# Designing a minibinder against a Metanogen output domain-containing protein

Our target is a Metanogen output domain-containing protein from Coriobacteriaceae.

Target sequence: MAQDQHIDLSFWFEGFMDGVSLLDEPQRNRLFRSCARRCLAQGTMAFYGELFERAHGNIDSFFRLVDEVPGVAARIEQPGGAWKLSFMECTCPLHGCGLVNAPELCECSRQSVTLAMHELWPDERFAVELEGSILAGDDACTLGITRH

Starting binder sequence: KEKLKYLLELLKELIELLFKKDDKKDDKKKKEKRRFELWYEILEKMLDKGNDNSVQYYIRYFLKYIIVVIFNHHDHDDSKEVRRLFYLIIFLQ

Predicted structure:
């Protein structure tokens, strides 16, 4: 009902995340890959596209530009081969609204970066690994990116 | 599109007010200004390409970080003008 302004919906999302924790890893990856596609379409992919053009398609230059974005940090660990990407806040609206606090939500971020790298460099292969998470108590959400 | 152009111009003015003081100031503040200027330039190019929904999305994202800067610079002489401009931008969203 429109009059139920005080209903806390977090109980539903707690159940949802309990269900997510029962999935095997491939199933969780597929779930969050779908979510990540929708999130990228909201504007993040276009933003990455502009950075890509400004970097003239060079991966190291791209991550130097990402390091200049407020709220994000990036570092070249190995030129041409490995990078680190950190978000200083959890960027998921579900966490921002207080609905989800489970660490499994970070898979959406990992999938988003994986999809973005593939879109920008479709002939390259990357591994994207979650190395730290605000939802697990770390200072930032950190992803390690390596080229194969 | 005309509304988004106006919002971007207000954001540019807000950035200039936040960082207008003292050439001899902290190098960290100069770097922070450059970061916001880069962000503004990227959004301007996205708007020129017709990515209006993406521009709107990133204005909201960016305002989140601007509010942190505003409240950490409460000792700036122009803090009242900065806050008024910030709320105008929020209202026009």
């Amino acid at each position: 009902m429109a009059q139920d302004q005080h209903i806390d919906l977090s109980f539903w999302f707690e159940g949802f995340m309990d269900g997510v924790s029962l999935l095997d890893e491939p199933q969780r990856n597929r779930l969050f890959r779908s979510c990540a596609r929708r999130c990228l379409a909201q504007g993040t992919m276009a933003f990455y596209g502009e950075l890509f053009e400004r970097a003239h398609g060079n991966i190291d230059s791209f991550f130097r530009l990402v390091d200049e974005v407020p709220g994000v940090a990036a570092r070249i660990e190995q030129p041409g081969g490995a990078w680190k990407l950190s978000f200083m806040e959890c960027t998921c609206p579900l966490h921002g609204c207080g609905l989800v606090n489970a660490p499994e939500l970070c898979e959406c971020s990992r999938q988003s970066v994986t999809l973005a790298m593939h879109e920008l460099w479709p002939d390259e292969r990357f591994a994207v690994e979650l190395e730290g998470s605000i939802l697990a108590g770390d200072d930032a959400c950190t992803l390690g990116i390596t080229r194969h | 599109k005309e509304k988004l152009k106006y919002l971007l111009e207000l954001l540019k003015e807000l950035i200039e007010l936040l960082f207008k003081k003292d050439d001899k100031k902290d190098d960290k503040k100069k770097k922070e200004k450059r970061r916001f200027e880069l962000w503004y330039e990227i959004l301007e190019k996205m708007l020129d390409k017709g990515n209006d929904n993406s521009v709107q999305y990133y204005i909201r994202y960016f305002l989140k970080y601007i509010i942190v800067v505003i409240f950490n610079h409460h000792d700036h002489d122009d803090s009242k003008e900065v806050r008024r401009l910030f709320y105008l931008i929020i209202f026009l969203q």

Every structure and binding outcome here is a computational prediction, not a measurement.

## Helix 2 and the target's charged residues

We begin in the binder's second helix with K49N, which is computed to be unfavorable. Lys49 lies against the target's Glu50 and forms salt bridges with it and with Glu53. Asparagine, shorter and uncharged, offers only a hydrogen bond to Glu50. The binder's Lys45 comes to rest on Glu50, but apparently cannot make up for the lost charge pairing. The starting design remains the current lead.

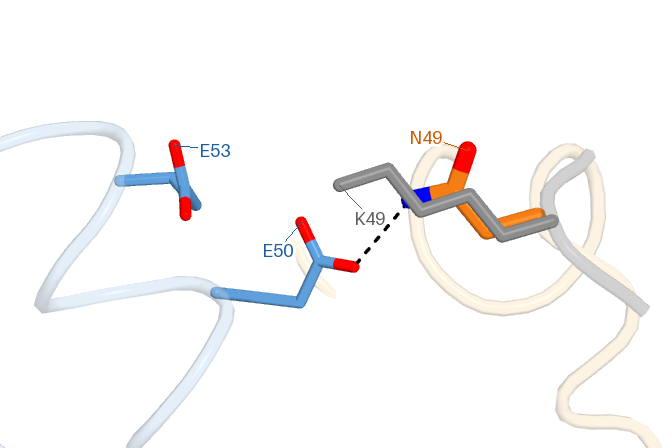
K49N beside target Glu50 and Glu53, with the old side chain in gray, the new one in orange and target residues in blue. Throughout, dashed lines are the polar contacts of just the one model drawn; the text goes by what most predictions agree on, which may be fewer bonds.

On the same helix, L38I is computed to be about neutral. Leu38 touches the target's Arg54 and Glu68, while isoleucine keeps only Glu68. Elsewhere, the binder's Tyr65 gains a hydrogen bond to target Glu89. Packing against Arg54 seems dispensable here, but the mutation is not carried forward.

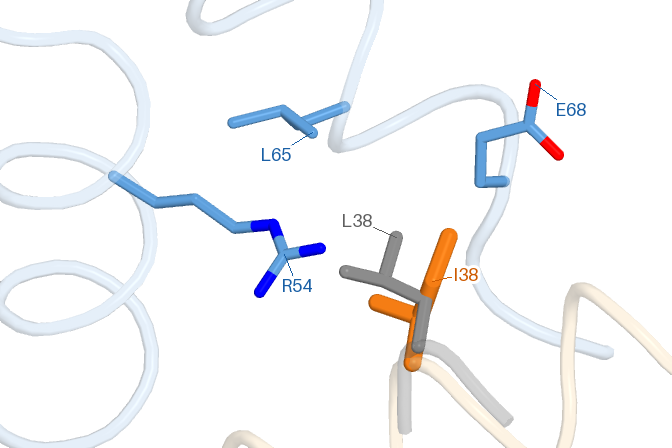
L38I with target Arg54, Leu65 and Glu68.

Now take R35H/L38M/S54H, a candidate computed to be strongly unfavorable. In the current lead, Arg35 hydrogen-bonds to the target backbone at Asp67, Glu68, Val69 and Val72. Binder Leu38 rests on target Arg54 and Glu68, and Ser54, in helix 3, meets target Gly43. Histidine may be too short to replace the arginine, but this candidate cannot be placed reliably on the target, and we cannot single out one mutation.

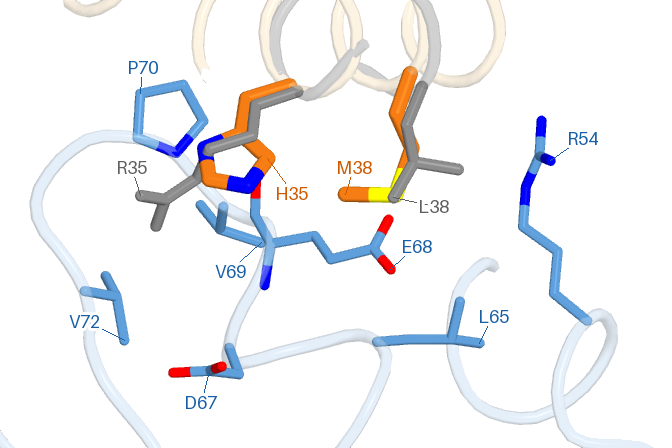
R35H and L38M with target Arg54, Leu65, Asp67 through Pro70, and Val72.

## The nonpolar surface at target Phe47 and Pro70

The combination K45Q/Y57F/Y61L/Y65A is computed to be unfavorable. The binder's Lys45, Tyr57 and Tyr61 only graze the target, whereas Tyr65, in helix 3, sits against target Pro70 and Gly71. Aromatic rings pack well on proline, so cutting that side chain back to alanine is a plausible cost. With no trustworthy model of the new complex, and four mutations at once, this remains a guess.

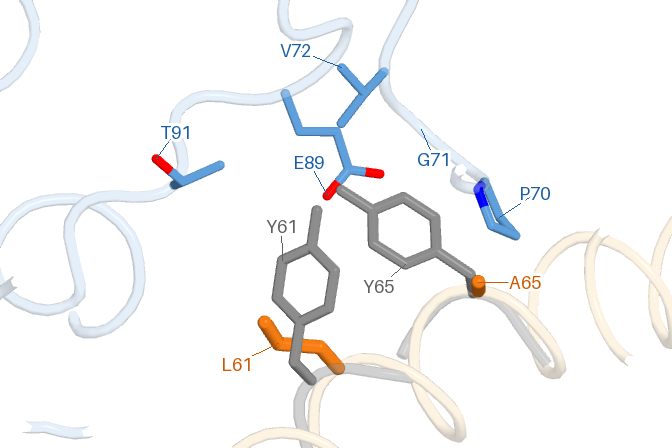
Y65A and Y61L with target Pro70, Gly71, Val72, Glu89 and Thr91.

For I42T/M46L/N53H/Y58K, the computed effect is unfavorable. In the binder, Thr42 loses isoleucine's contact with target Leu51, and Leu46 loses methionine's contact with target Phe47. Binder Lys58 still reaches Phe47, but gives up target Gly43 and Thr44. There are gains too: binder His53 hydrogen-bonds to target Gln42, while binder Leu43 and Tyr61 pick up target Phe47 and Pro93, respectively. Perhaps putting polar side chains beside Phe47 costs more than those contacts return.

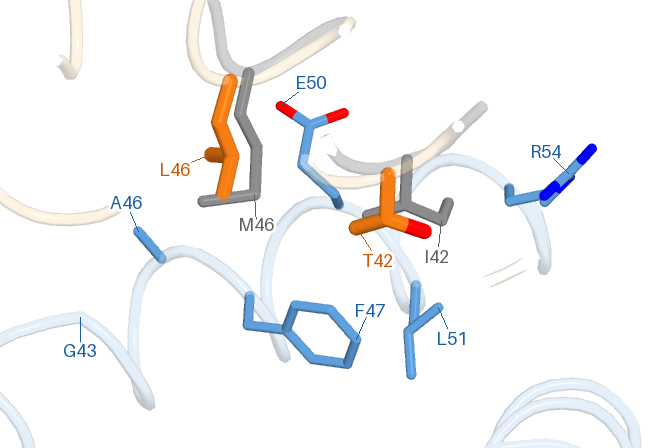
M46L and I42T with target Gly43, Ala46, Phe47, Glu50, Leu51 and Arg54.

Next comes I42A/L43Q/K49R/Y58Q, and it is computed to be very unfavorable. No dependable bound arrangement emerges, so we reason from the current lead. There, Ile42 and Tyr58 cover target Phe47, Leu43 has no lasting target contact, and Lys49 pairs with target Glu50 and Glu53. Arginine preserves the charge, but the other mutations all strip away nonpolar surface, which may be the collective problem.

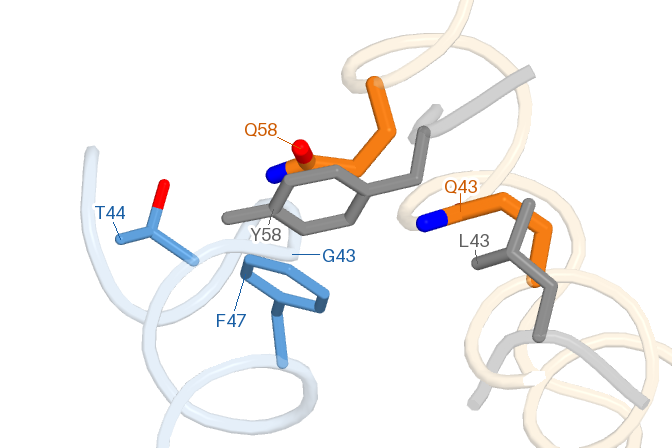
Y58Q and L43Q with target Gly43, Thr44 and Phe47.

What about I42F alone? It is computed to be unfavorable. The binder's Ile42 fits among target Phe47, Glu50 and Leu51, and with phenylalanine there the binding geometry becomes uncertain. Both side chains are hydrophobic, so the likely issue is shape: the ring may be too bulky for the space.

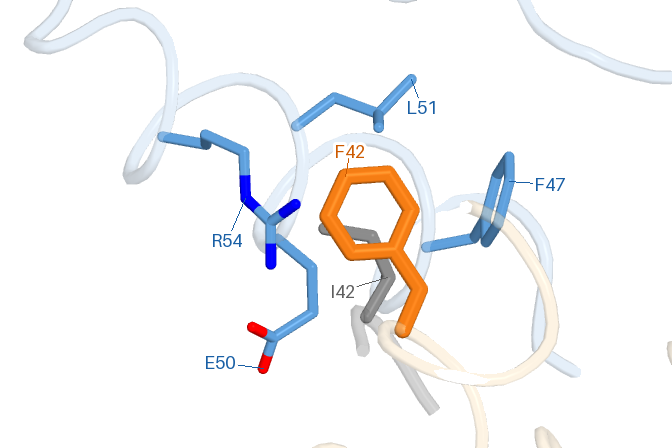
I42F with target Phe47, Glu50, Leu51 and Arg54.

The candidate K31R/R35I/Y58W is computed to be strongly unfavorable. Binder Lys31 has no stable target contact to lose. Isoleucine, however, cannot supply the side-chain hydrogen bonds that Arg35 gives the target backbone, and tryptophan may crowd the spot Tyr58 occupies by target Gly43, Thr44 and Phe47. Either could matter, but the modelled complex is too uncertain to say. The starting design is still the current lead.

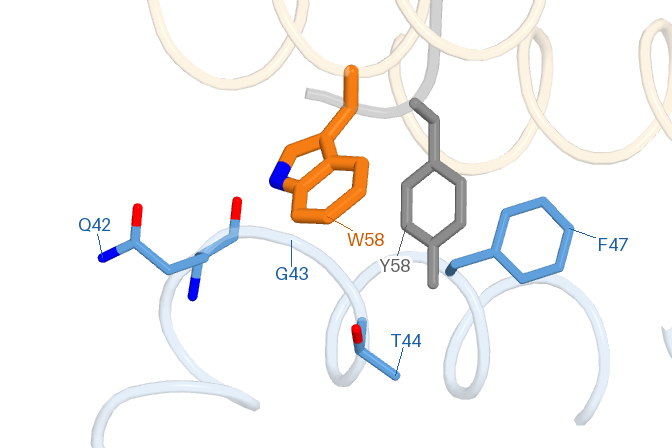
Y58W laid onto the earlier design's pose, with target Gln42, Gly43, Thr44 and Phe47.

Staying in helix 3, we try Y58M, which is computed to be favorable. Methionine keeps the packing on target Gly43 and Phe47, but drops tyrosine's contact with target Thr44, hydrogen bond included. Meanwhile, binder Leu43 settles onto Phe47, and binder Tyr61 onto target Thr91. A flexible, nonpolar side chain may let the surrounding surfaces fit well enough to outweigh a hydrogen bond. This candidate becomes the current lead.

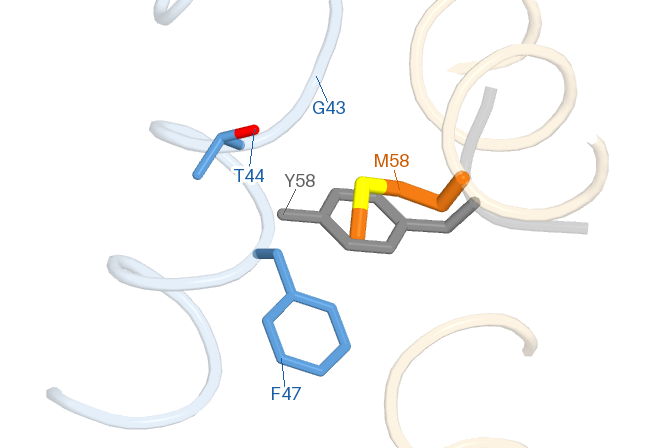
Y58M with target Gly43, Thr44 and Phe47.

On that background, L43E is computed to be highly unfavorable. Leu43, in the binder's second helix, now leans on target Phe47, and the glutamate version finds no convincing placement. Burying a negative charge against a nonpolar ring is costly, which probably explains the result. We keep the leucine.

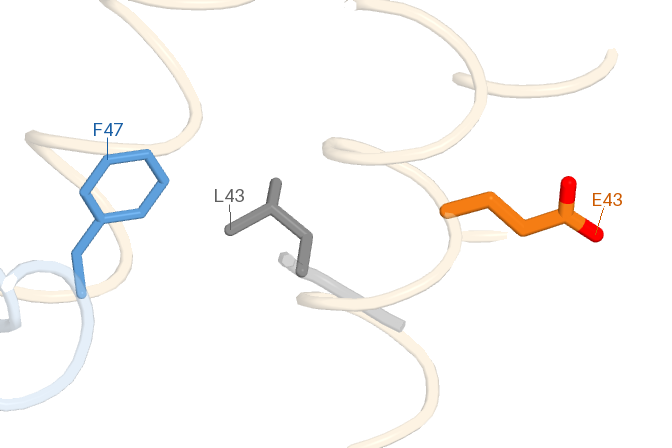
L43E laid onto the earlier design's pose, with target Phe47.

## Around target Asp67 and Glu89

With R35K, the computed outcome is essentially neutral. In the current lead, Arg35 hydrogen-bonds to the backbone of target Asp67 and touches Glu68 and Pro70. Lysine does the same, adding the backbone of target Val72 and packing against Val69, while binder Lys31 gains a salt bridge to Asp67. Either long, positive side chain seems to serve, and the extra contacts bring no clear predicted advantage. The current lead stands.

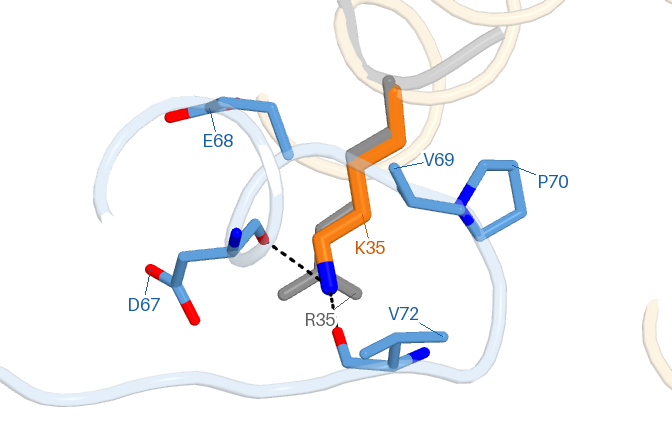
R35K with target Asp67, Glu68, Val69, Pro70 and Val72.

Over in helix 3, V68R is computed to make little difference. The binder's Val68 only brushes target Glu89, whereas arginine lies against it and forms a salt bridge. Binder Phe62 also gains contact with target Phe47. The new charge pair may only just repay the cost of shedding water and ordering a long side chain. Valine stays.

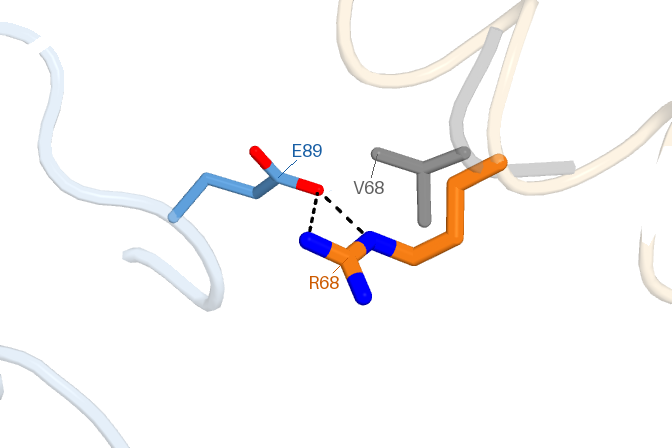
V68R with target Glu89.

Now consider K31R/R35K/L38F/I42V, all in helix 2. Together they are computed to be favorable. Where Lys31 hardly reaches target Asp67, Arg31 forms salt bridges with Asp67 and Glu68. Lys35 again engages the target backbone at Asp67 and Val72. Phe38 leaves target Arg54 for the hydrophobic Leu51 and Leu65, while keeping Glu68. Val42 retains target Phe47 and Glu50 but loses Leu51, and binder Met46 and Lys49 stop packing against Glu50.

Since R35K alone is neutral, the new salt bridges and aromatic packing are tempting explanations, though neither is tested alone. All four mutations enter the current lead.

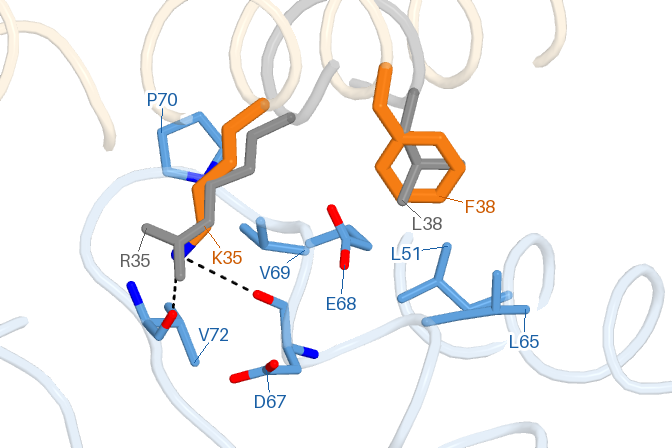
R35K and L38F with target Leu51, Leu65, Asp67 through Pro70, and Val72.

## Helix 2 between target Pro70 and Glu50

We turn to W39A/N72R/F91H, which is computed to be favorable. The binder's Trp39 touches target Phe47 and Pro70, and alanine keeps only Pro70. Binder Phe62 now reaches Phe47, and binder Met46 regains target Glu50. Binder positions 72 and 91, in helices 3 and 4, make no persistent target contact before or after. Removing a large ring may let its neighbors settle, but the contacts do not clearly explain the gain. We carry all three mutations forward.

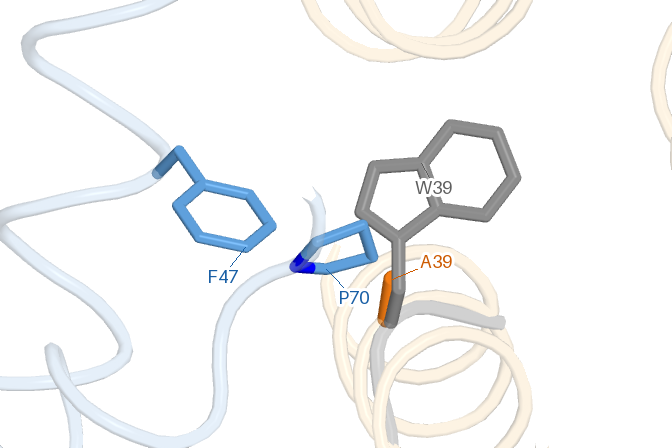
W39A with target Phe47 and Pro70.

The candidate R31A/F36Y/K45L/K49M is computed to be strongly unfavorable. In the current lead, Arg31 pairs with target Asp67 and Glu68, Phe36 rests on target Pro70, Lys45 lies against target Glu50, and Lys49 pairs with target Glu50 and Glu53. The new complex cannot be modelled with confidence. Removing positive charges opposite an acidic surface is a reasonable suspect, consistent with K49N, although the added hydroxyl at position 36 could also contribute. None of these mutations is kept.

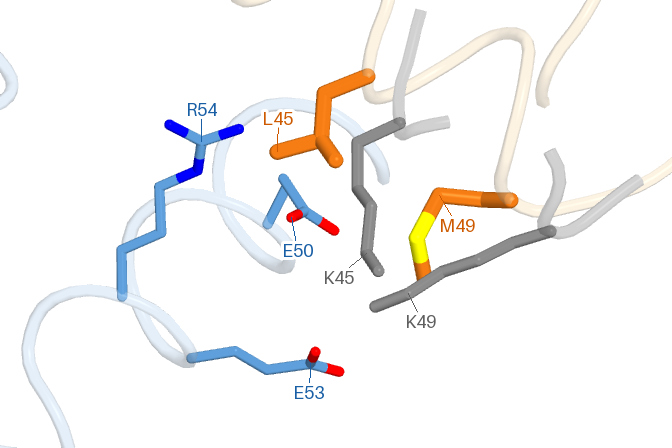
K49M and K45L laid onto the earlier design's pose, with target Glu50, Glu53 and Arg54.

## The whole interface

The best design overall carries K31R/R35K/L38F/W39A/I42V/Y58M/N72R/F91H. It is computed to be far more favorable than the start, and its interface is predicted with confidence.

Final binder sequence: KEKLKYLLELLKELIELLFKKDDKKDDKKKREKRKFEFAYEVLEKMLDKGNDNSVQYMIRYFLKYIIVVIFRHHDHDDSKEVRRLFYLIIHLQ

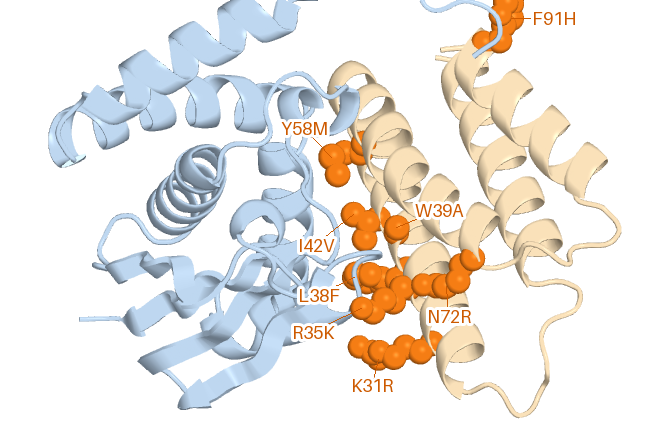
The whole final complex, with the target in pale blue, the binder in pale orange and side chains that differ from the start as orange spheres.

So what does this target want? The predictions favor a well-fitted nonpolar face on binder helices 2 and 3. Val42, Leu43, Met46, Met58 and Phe62 surround target Phe47, and single mutations give the clearest support for leucine at 43 and methionine at 58. The binder's Phe36, Phe62 and Tyr65 bring aromatic rings to target Pro70, while Phe38 covers target Leu51 and Leu65. The support for Phe38, the small Ala39 and Val42 comes only from combinations.

Around that face, the predictions favor long, positive binder side chains: arginine at 31 for target Asp67 and Glu68, lysine or arginine at 35 for the nearby backbone, and lysine at 49 for target Glu50 and Glu53. Binder Glu41 pairs with target Arg54, though its contribution is untested.

The predictions argue against a negative charge at binder position 43, a bulky ring at 42 and loss of the positive charge at 49. Less directly, they discourage polar replacements beside target Phe47 and shorter, uncharged residues at binder position 35. Across this interface, they favor side chains that match their surroundings in size and charge over ones that simply add contacts.